Side-chain requirements for a minibinder against YhcF

A protein surface that mixes charged and nonpolar groups poses a double problem: a partner must fit its shape while compensating for the water stripped from its polar side chains. The site considered here, on the GntR-family DNA-binding transcriptional regulator YhcF from Curtobacterium, is such a surface, and the binder is a helical protein of 84 residues. All structures and outcomes described are model predictions, not experimental results.

Target sequence: MIGSGAPTGADAIAELIRGQIAVGLLAPGARLPSVRQLARDMSVAPGTVAKAFQRLDAEGFVVTRLGSGTRVAERSGALPGAILDTLRRSVEDADRHNVGIEQLHAALDAMWAAEHPTPPE

Starting binder sequence: SEFERALRLLERYEPEYPDFDGLSEETIDEIEALVLKLLGLVRERRRRSGGRGSRRERREVRRAERLIDRLLRNLFRYAERRRR

Co-folded model of the target and the binder:
Amino acid sequence: MIGSGAPTGADAIAELIRGQIAVGLLAPGARLPSVRQLARDMSVAPGTVAKAFQRLDAEGFVVTRLGSGTRVAERSGALPGAILDTLRRSVEDADRHNVGIEQLHAALDAMWAAEHPTPPE
Amino acid sequence: SEFERALRLLERYEPEYPDFDGLSEETIDEIEALVLKLLGLVRERRRRSGGRGSRRERREVRRAERLIDRLLRNLFRYAERRRR
């Protein structure tokens, strides 16, 4: 449901940008598109994009400054390269086998839980 | 206060440049950054007060919200005319 051309709410837009930071598509210090440009490019209300940017700022993922726009915070970083390589291959294989993002999420959650069991209450 | 300064600055800009004609892209970026800052300050004020501020404070917050909404719409229209 959330794709590069179709995020609909401020939370979805913030998640997309957080993911781009996590995978290194947006490096620390990189400038984000302006609110007005992103709203135009994604065909969403500019207020929705502004809310997403303010949320990312409040969470520490981006910083907005006069004269330099909104940039990825210097302490934000990508995942380690080995993890990114594995994830990239998994996405490519999912595309080839028509596995959707919800199915990948469920599989990843299950694999994580199997390796990190919650202690008994 | 920083809220009052940001609000007053943007209130001066809006009537002078309703369509942003004649402004550099750098200046338009700075206006947008101020709008985002004011939005954060509005949200902080609402969080702290829970909506119970004085009548004056409530009027200022509503003024800021209306201004933010207008500026964001006008910035969006500017970007659409530029198509990049």
């Amino acid at each position: 449901m959330i794709g590069s051309g179709a995020p609909t709410g401020a939370d979805a837009i913030a998640e997309l940008i957080r993911g781009q930071i996590a995978v290194g598509l947006l490096a620390p210090g990189a400038r984000l598109p302006s609110v007005r440009q992103l709203a135009r490019d994604m065909s969403v209300a500019p207020g929705t994009v502004a809310k997403a940017f303010q949320r990312l700022d409040a969470e520490g993922f981006v910083v907005t400054r006069l004269g330099s726009g909104t940039r990825v915070a210097e302490r934000s970083g990508a995942l380690p390269g080995a993890i990114l390589d594995t994830l990239r291959r998994s996405v490519e294989d999912a595309d080839r086998h028509n596995v959707g993002i919800e199915q990948l999420h469920a599989a990843l959650d299950a694999m994580w839980a199997a390796e990190h069991p919650t202690p008994p209450e | 206060s920083e809220f009052e300064r940001a609000l007053r600055l943007l209130e001066r800009y809006e009537p002078e440049y309703p369509d942003f004609d004649g402004l550099s892209e750098e200046t338009i970026d700075e206006i947008e950054a101020l709008v985002l800052k004011l939005l954060g300050l509005v949200r902080e004020r609402r969080r702290r007060s829970g909506g119970r501020g004085s009548r004056r404070e409530r009027r200022e917050v509503r003024r800021a919200e209306r201004l933010i909404d207008r500026l964001l719409r006008n910035l969006f229209r500017y970007a659409e005319r530029r198509r990049r």

Each candidate carries mutations to the template, meaning the best binder so far, and replaces it only by improving on it.

(1) Leu72, in the binder's third helix, rests against target Pro46 and Ala50 and is mutated to Val. Against the target, this variant is predicted to perform far worse than the template. No reliable pose emerges, perhaps because the shorter, branched valine cannot reach this nonpolar patch.

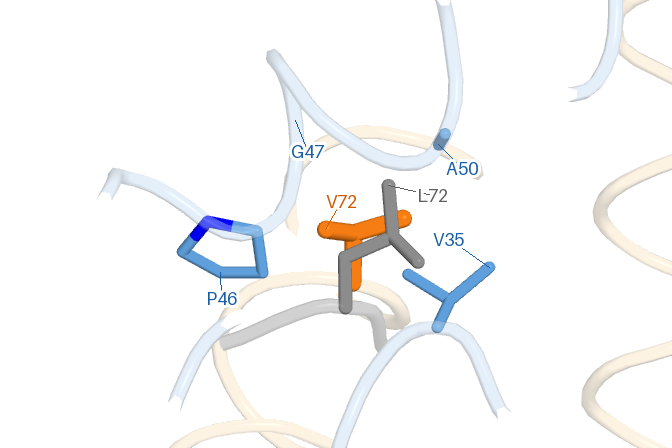
Leu72 to Val, with the old side chain in gray, the new in orange, and target Val35, Pro46, Gly47 and Ala50 in blue. Each close-up shows one of several predicted models, with close polar atoms joined by dashes; some don't hold up in repeat predictions, and the text doesn't count them.

(2) Glu32 to Ala alters a second-helix residue that contacts target Ser34 and Val35, hydrogen-bonds to the backbone of Val35 and Arg36, and forms a salt bridge with Arg36. Its computed effect is a greatly weakened interaction. The binder cannot be placed with confidence, suggesting that the carboxylate anchors it.

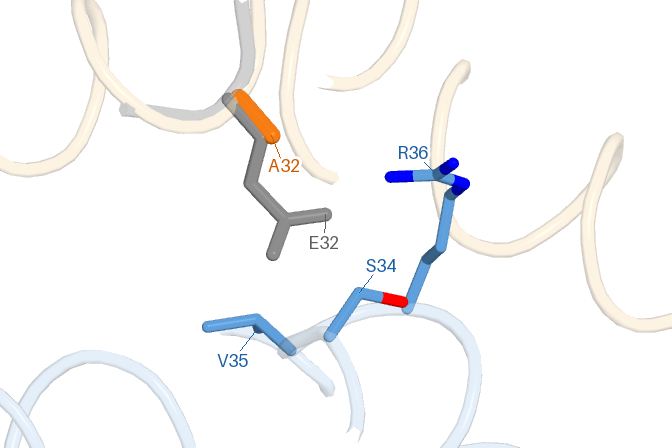
Glu32 to Ala, overlaid on the template's pose, with target Ser34, Val35 and Arg36.

(3) Glu30 to Leu is combined with Leu39 to Arg in the second helix. Glu30 grazes target Leu66 and Gly67, while Leu39 lies against target Ala50 and Gln54. Predicted binding is far worse than the template's. The pose is uncertain; burying a charge at 39 may be costly, but neither mutation is tested alone.

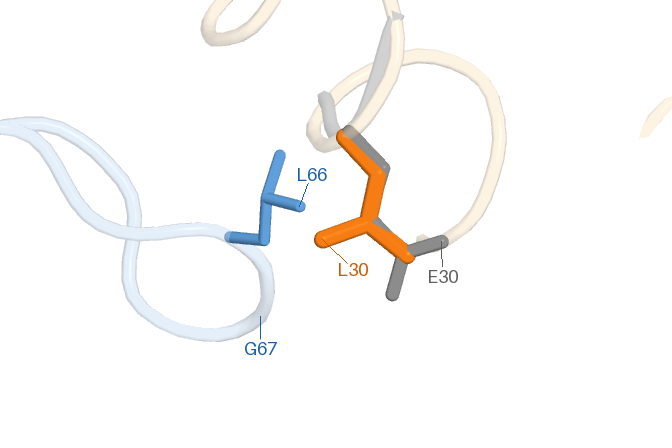
Glu30 to Leu, overlaid on the template's pose, with target Leu66 and Gly67.

(4) Asp29 to Tyr changes a second-helix residue that pairs with target Arg31 and Arg36. Relative to the template, it makes the modelled interaction much weaker. No dependable arrangement remains, probably because a neutral ring cannot replace those salt bridges.

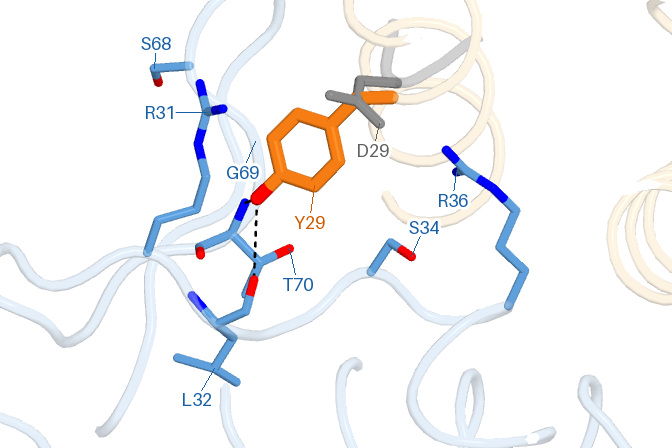
Asp29 to Tyr, with target residues including Arg31, Ser34 and Arg36.

(5) Ala79, in the third helix, touches target Arg36 and hydrogen-bonds through its backbone to target Arg40. With Ala79 to Glu, predicted binding comes out much stronger, and this candidate becomes the template. Glu79 lies along target Arg36, Gln37 and Arg40 and forms a salt bridge with Arg36, which plausibly outweighs the loss of packing between binder Ile28 and that arginine.

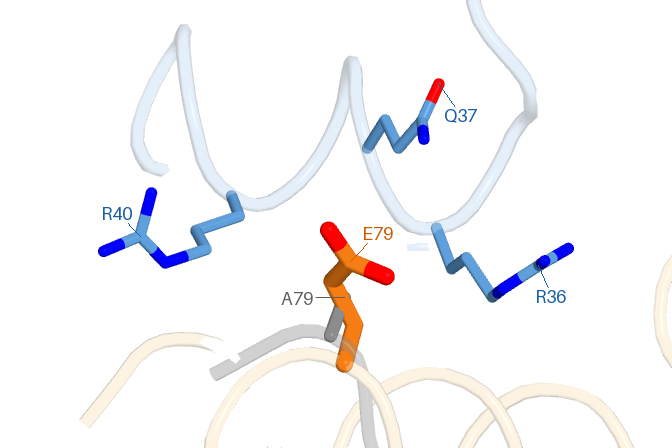
Ala79 to Glu, with target Arg36, Gln37 and Arg40.

(6) Ala33 to Leu enlarges a second-helix residue touching target Leu66. The variant is predicted to perform on par with the template, which is retained. Leucine also reaches target Thr64 and Gly69, but these contacts apparently add little.

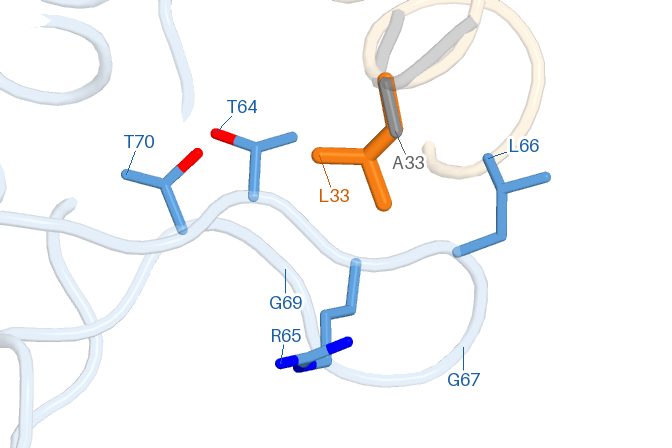
Ala33 to Leu, with target residues including Thr64, Leu66 and Gly69.

(7) Glu79 to Asp shortens the side chain that bridges to target Arg36 and contacts Gln37 and Arg40. The expected consequence is a far weaker interaction. The pose becomes unreliable although the charge is unchanged, so reach may matter, as may aspartate's lower helix propensity.

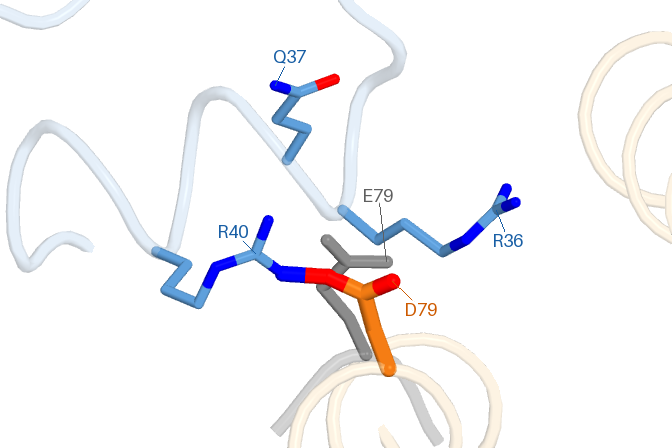
Glu79 to Asp, with target Arg36, Gln37 and Arg40.

(8) Asp29 to Tyr is paired with Leu75 to Ile. Asp29 bridges target Arg31 and Arg36, and Leu75, in the third helix, leans on the latter. Computed binding is far worse than the template's. No clear pose results; since the tyrosine alone has this effect, the isoleucine's contribution is unknown.

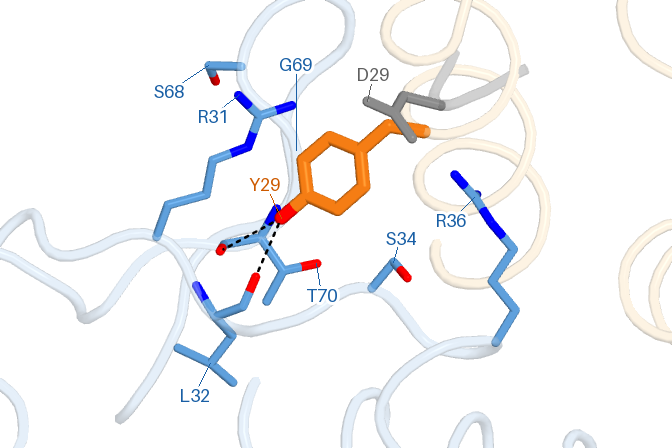
Asp29 to Tyr in the double mutant, with target residues including Arg31 and Arg36.

(9) Ile28 to Ala trims a second-helix residue that now only brushes target Arg36. Relative to the template, it makes the predicted interaction stronger, and it is carried forward. Ala28 remains marginal to that arginine, while binder Leu39 gains contact with target Lys51. The helix may settle differently, though the local contacts do not explain the gain.

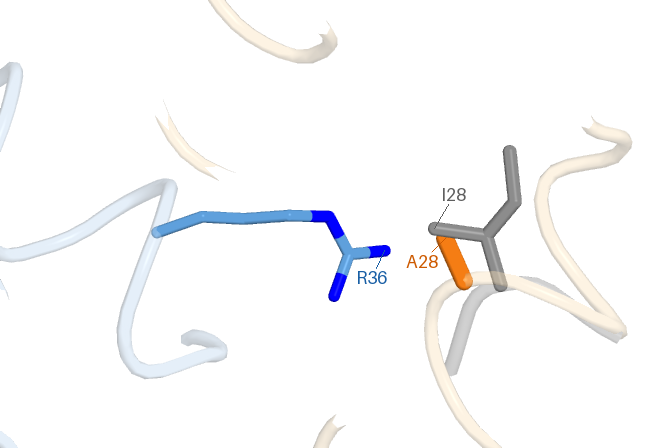
Ile28 to Ala, with target Arg36.

(10) Glu79 now contacts target Arg36 and Gln37, keeping its salt bridge to the former. With Glu79 to His, modelled binding comes out much weaker than for the template. The binder finds no settled position, consistent with a largely neutral ring substituting poorly for a flexible acid.

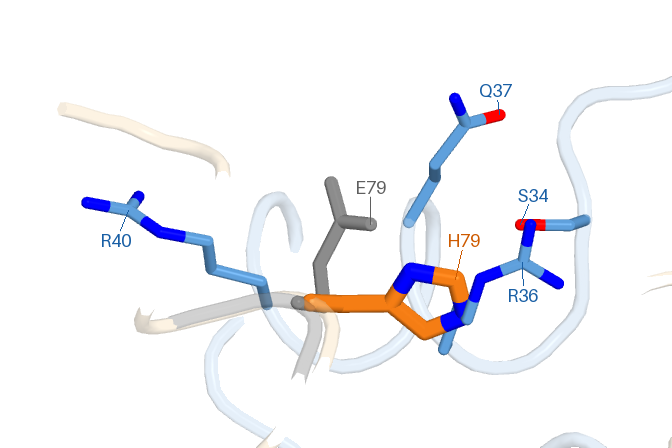
Glu79 to His, overlaid on the template's pose, with target Ser34, Arg36, Gln37 and Arg40.

(11) Asp29 to Trp and Glu79 to Asn replace acids that both pair with target Arg36, the first also with Arg31. This variant is predicted to perform far worse than the template. Its placement is uncertain, probably through lost charge pairing, although the two effects cannot be separated.

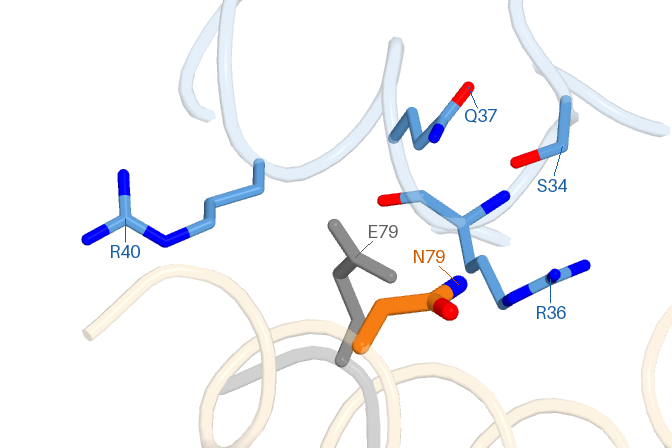
Glu79 to Asn, overlaid on the template's pose, with target Ser34, Arg36, Gln37 and Arg40.

(12) Leu39 to Pro accompanies Phe76 to Met. Leu39 contacts target Ala50, Lys51 and Gln54, while Phe76, in the third helix, covers target Ala39, Arg40 and Pro46. Together the mutations greatly weaken the computed interaction. Met76 keeps the same partners, but Pro39 retains only Gln54, and binder Arg43 and Leu72 lose packing against target Gln54 and Pro46, respectively. Proline may distort the second helix, though methionine could share responsibility.

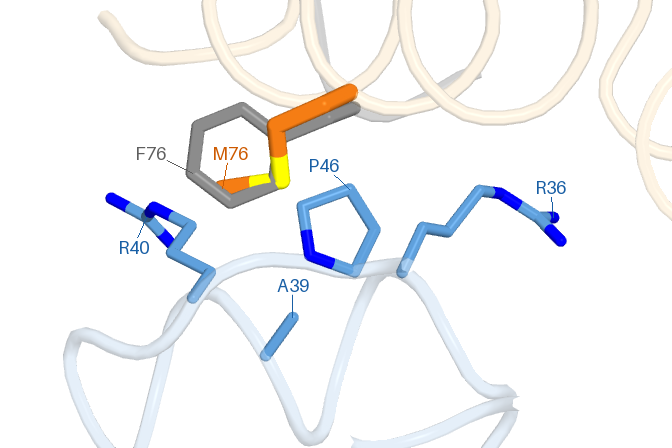
Phe76 to Met, with target Arg36, Ala39, Arg40 and Pro46.

(13) Ala33 to Tyr revisits the position beside target Leu66. Predicted binding is on par with that of the template, so alanine stays. The ring contacts target Thr64, Arg65 and Leu66, while binder Leu34 loses its contact with Leu66. As with leucine, there seems to be room for bulk but little reward.

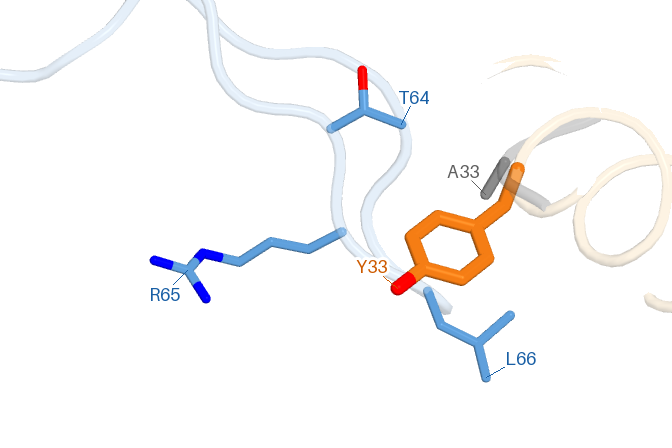
Ala33 to Tyr, with target Thr64, Arg65 and Leu66.

(14) Asp29 to Pro replaces the partner of target Arg31 and Arg36. Relative to the template, it makes the expected interaction much weaker. No trustworthy pose is obtained. Lost salt bridges are again the likely cause, possibly compounded by strain in the helix.

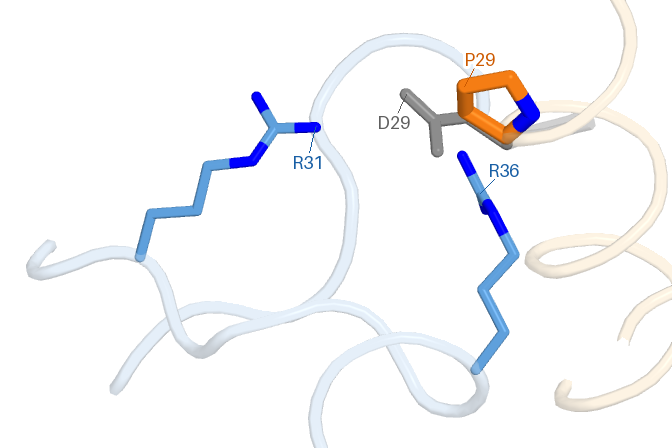
Asp29 to Pro, with target Arg31 and Arg36.

(15) Ala28 makes only glancing contact with target Arg36. With Ala28 to Glu, computed binding comes out far weaker than for the template. The complex is poorly defined; another long, acidic side chain may crowd or repel the binder carboxylates already gathered around that arginine.

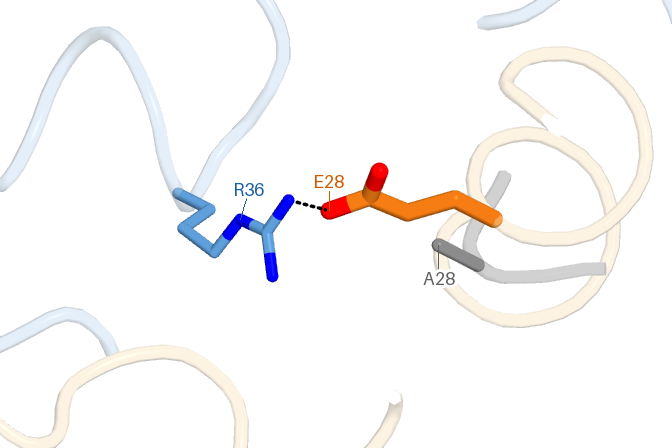
Ala28 to Glu, with target Arg36.

(16) Pro15 to Arg is combined with Arg43 to Glu. Pro15, in the first helix, has no persistent target contact, whereas Arg43, in the second, touches and hydrogen-bonds to target Gln54. The variant is predicted to perform better than the template and replaces it. Arg15 likewise lacks steady contact and Glu43 scarcely reaches Gln54, so the contacts offer no explanation. Removing a helical proline or adding an acid near a basic surface might help, but neither is isolated.

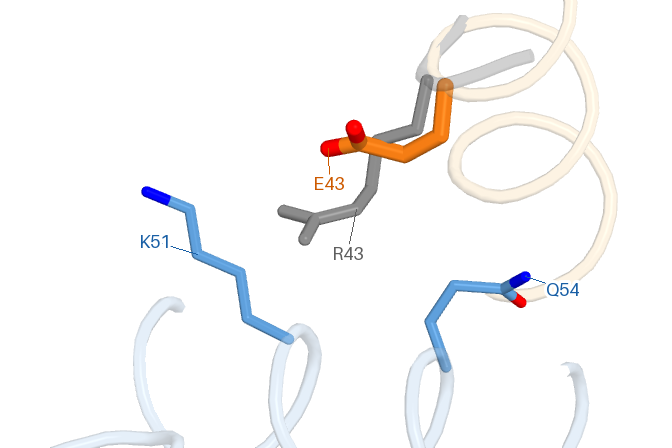
Arg43 to Glu, with target Lys51 and Gln54.

(17) Leu75 to Lys and Glu80 to Ile alter the third helix, where Leu75 rests on target Arg36 and Glu80 skims target Arg40. The predicted effect is a severely weakened interaction. No convincing pose remains. Lysine may repel the arginine, although losing the acid at 80 could also contribute.

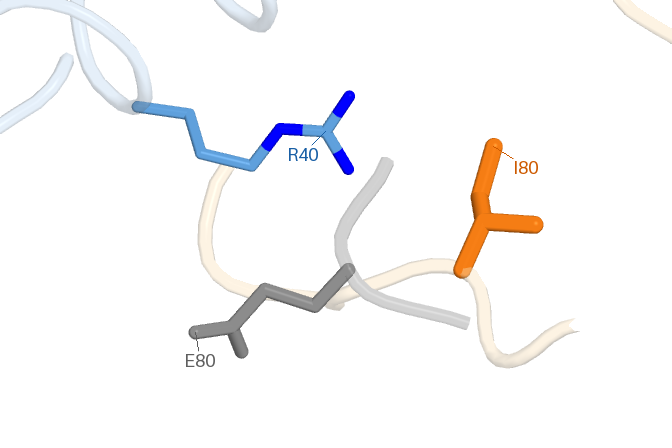
Glu80 to Ile, with target Arg40.

(18) Glu32 to Tyr is paired with Leu75 to Asp. Glu32 engages target Ser34, Val35 and Arg36, and Leu75 flanks that same arginine. Modelled binding is far worse than the template's. The pose is unresolved. Losing the carboxylate at 32 may suffice, as the alanine variant suggests, leaving the role of Asp75 uncertain.

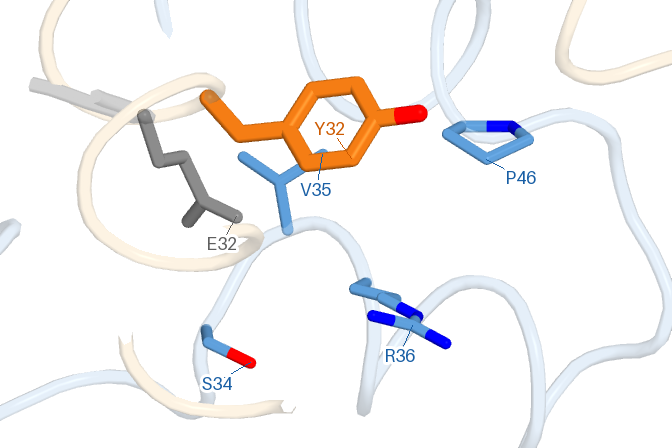
Glu32 to Tyr, with target Ser34, Val35, Arg36 and Pro46.

The best design overall is candidate 16, which carries Pro15 to Arg, Ile28 to Ala, Arg43 to Glu and Ala79 to Glu, and is predicted to bind far better than the starting binder.

Final binder sequence: SEFERALRLLERYEREYPDFDGLSEETADEIEALVLKLLGLVEERRRRSGGRGSRRERREVRRAERLIDRLLRNLFRYEERRRR

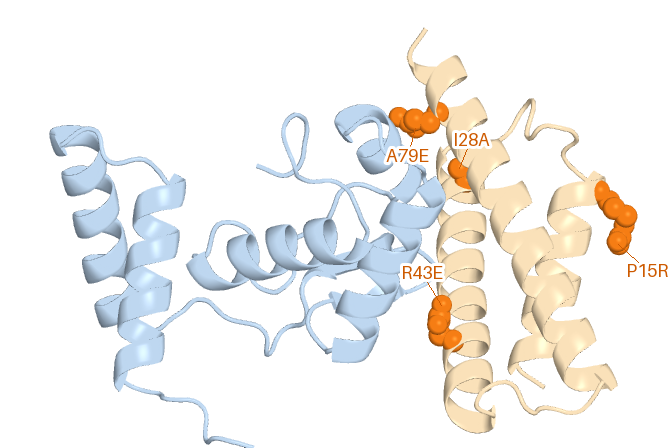
The final complex, with the target in pale blue, the binder in pale orange and side chains that differ from the start as orange spheres.

The predictions favor a binder that surrounds target Arg36 with well-placed acids: Glu25, Asp29, Glu32 and Glu79. Single mutations support the last three, with Asp29 also reaching target Arg31, Glu32 holding the target backbone, and position 79 preferring glutamate even to aspartate. In the final model, binder Leu75 and Tyr78 lie against the central arginine, and binder Arg83 pairs with target Asp41, though close to the like charge of target Arg40.

Beside this charged cluster, binder Leu36, Leu39, Leu72 and Phe76 cover the target's nonpolar Val35, Ala39, Pro46, Ala50 and Phe53, although only Leu72 is tested alone. Alanine is favored at binder position 28, Arg15 and Glu43 are favored as a pair, and added bulk at 33 makes little difference. The predictions argue against removing or shortening the key acids, adding another at 28, or shrinking Leu72. Less certainly, because the evidence comes from double mutants, they also discourage a charge at 75 and arginine or proline at 39.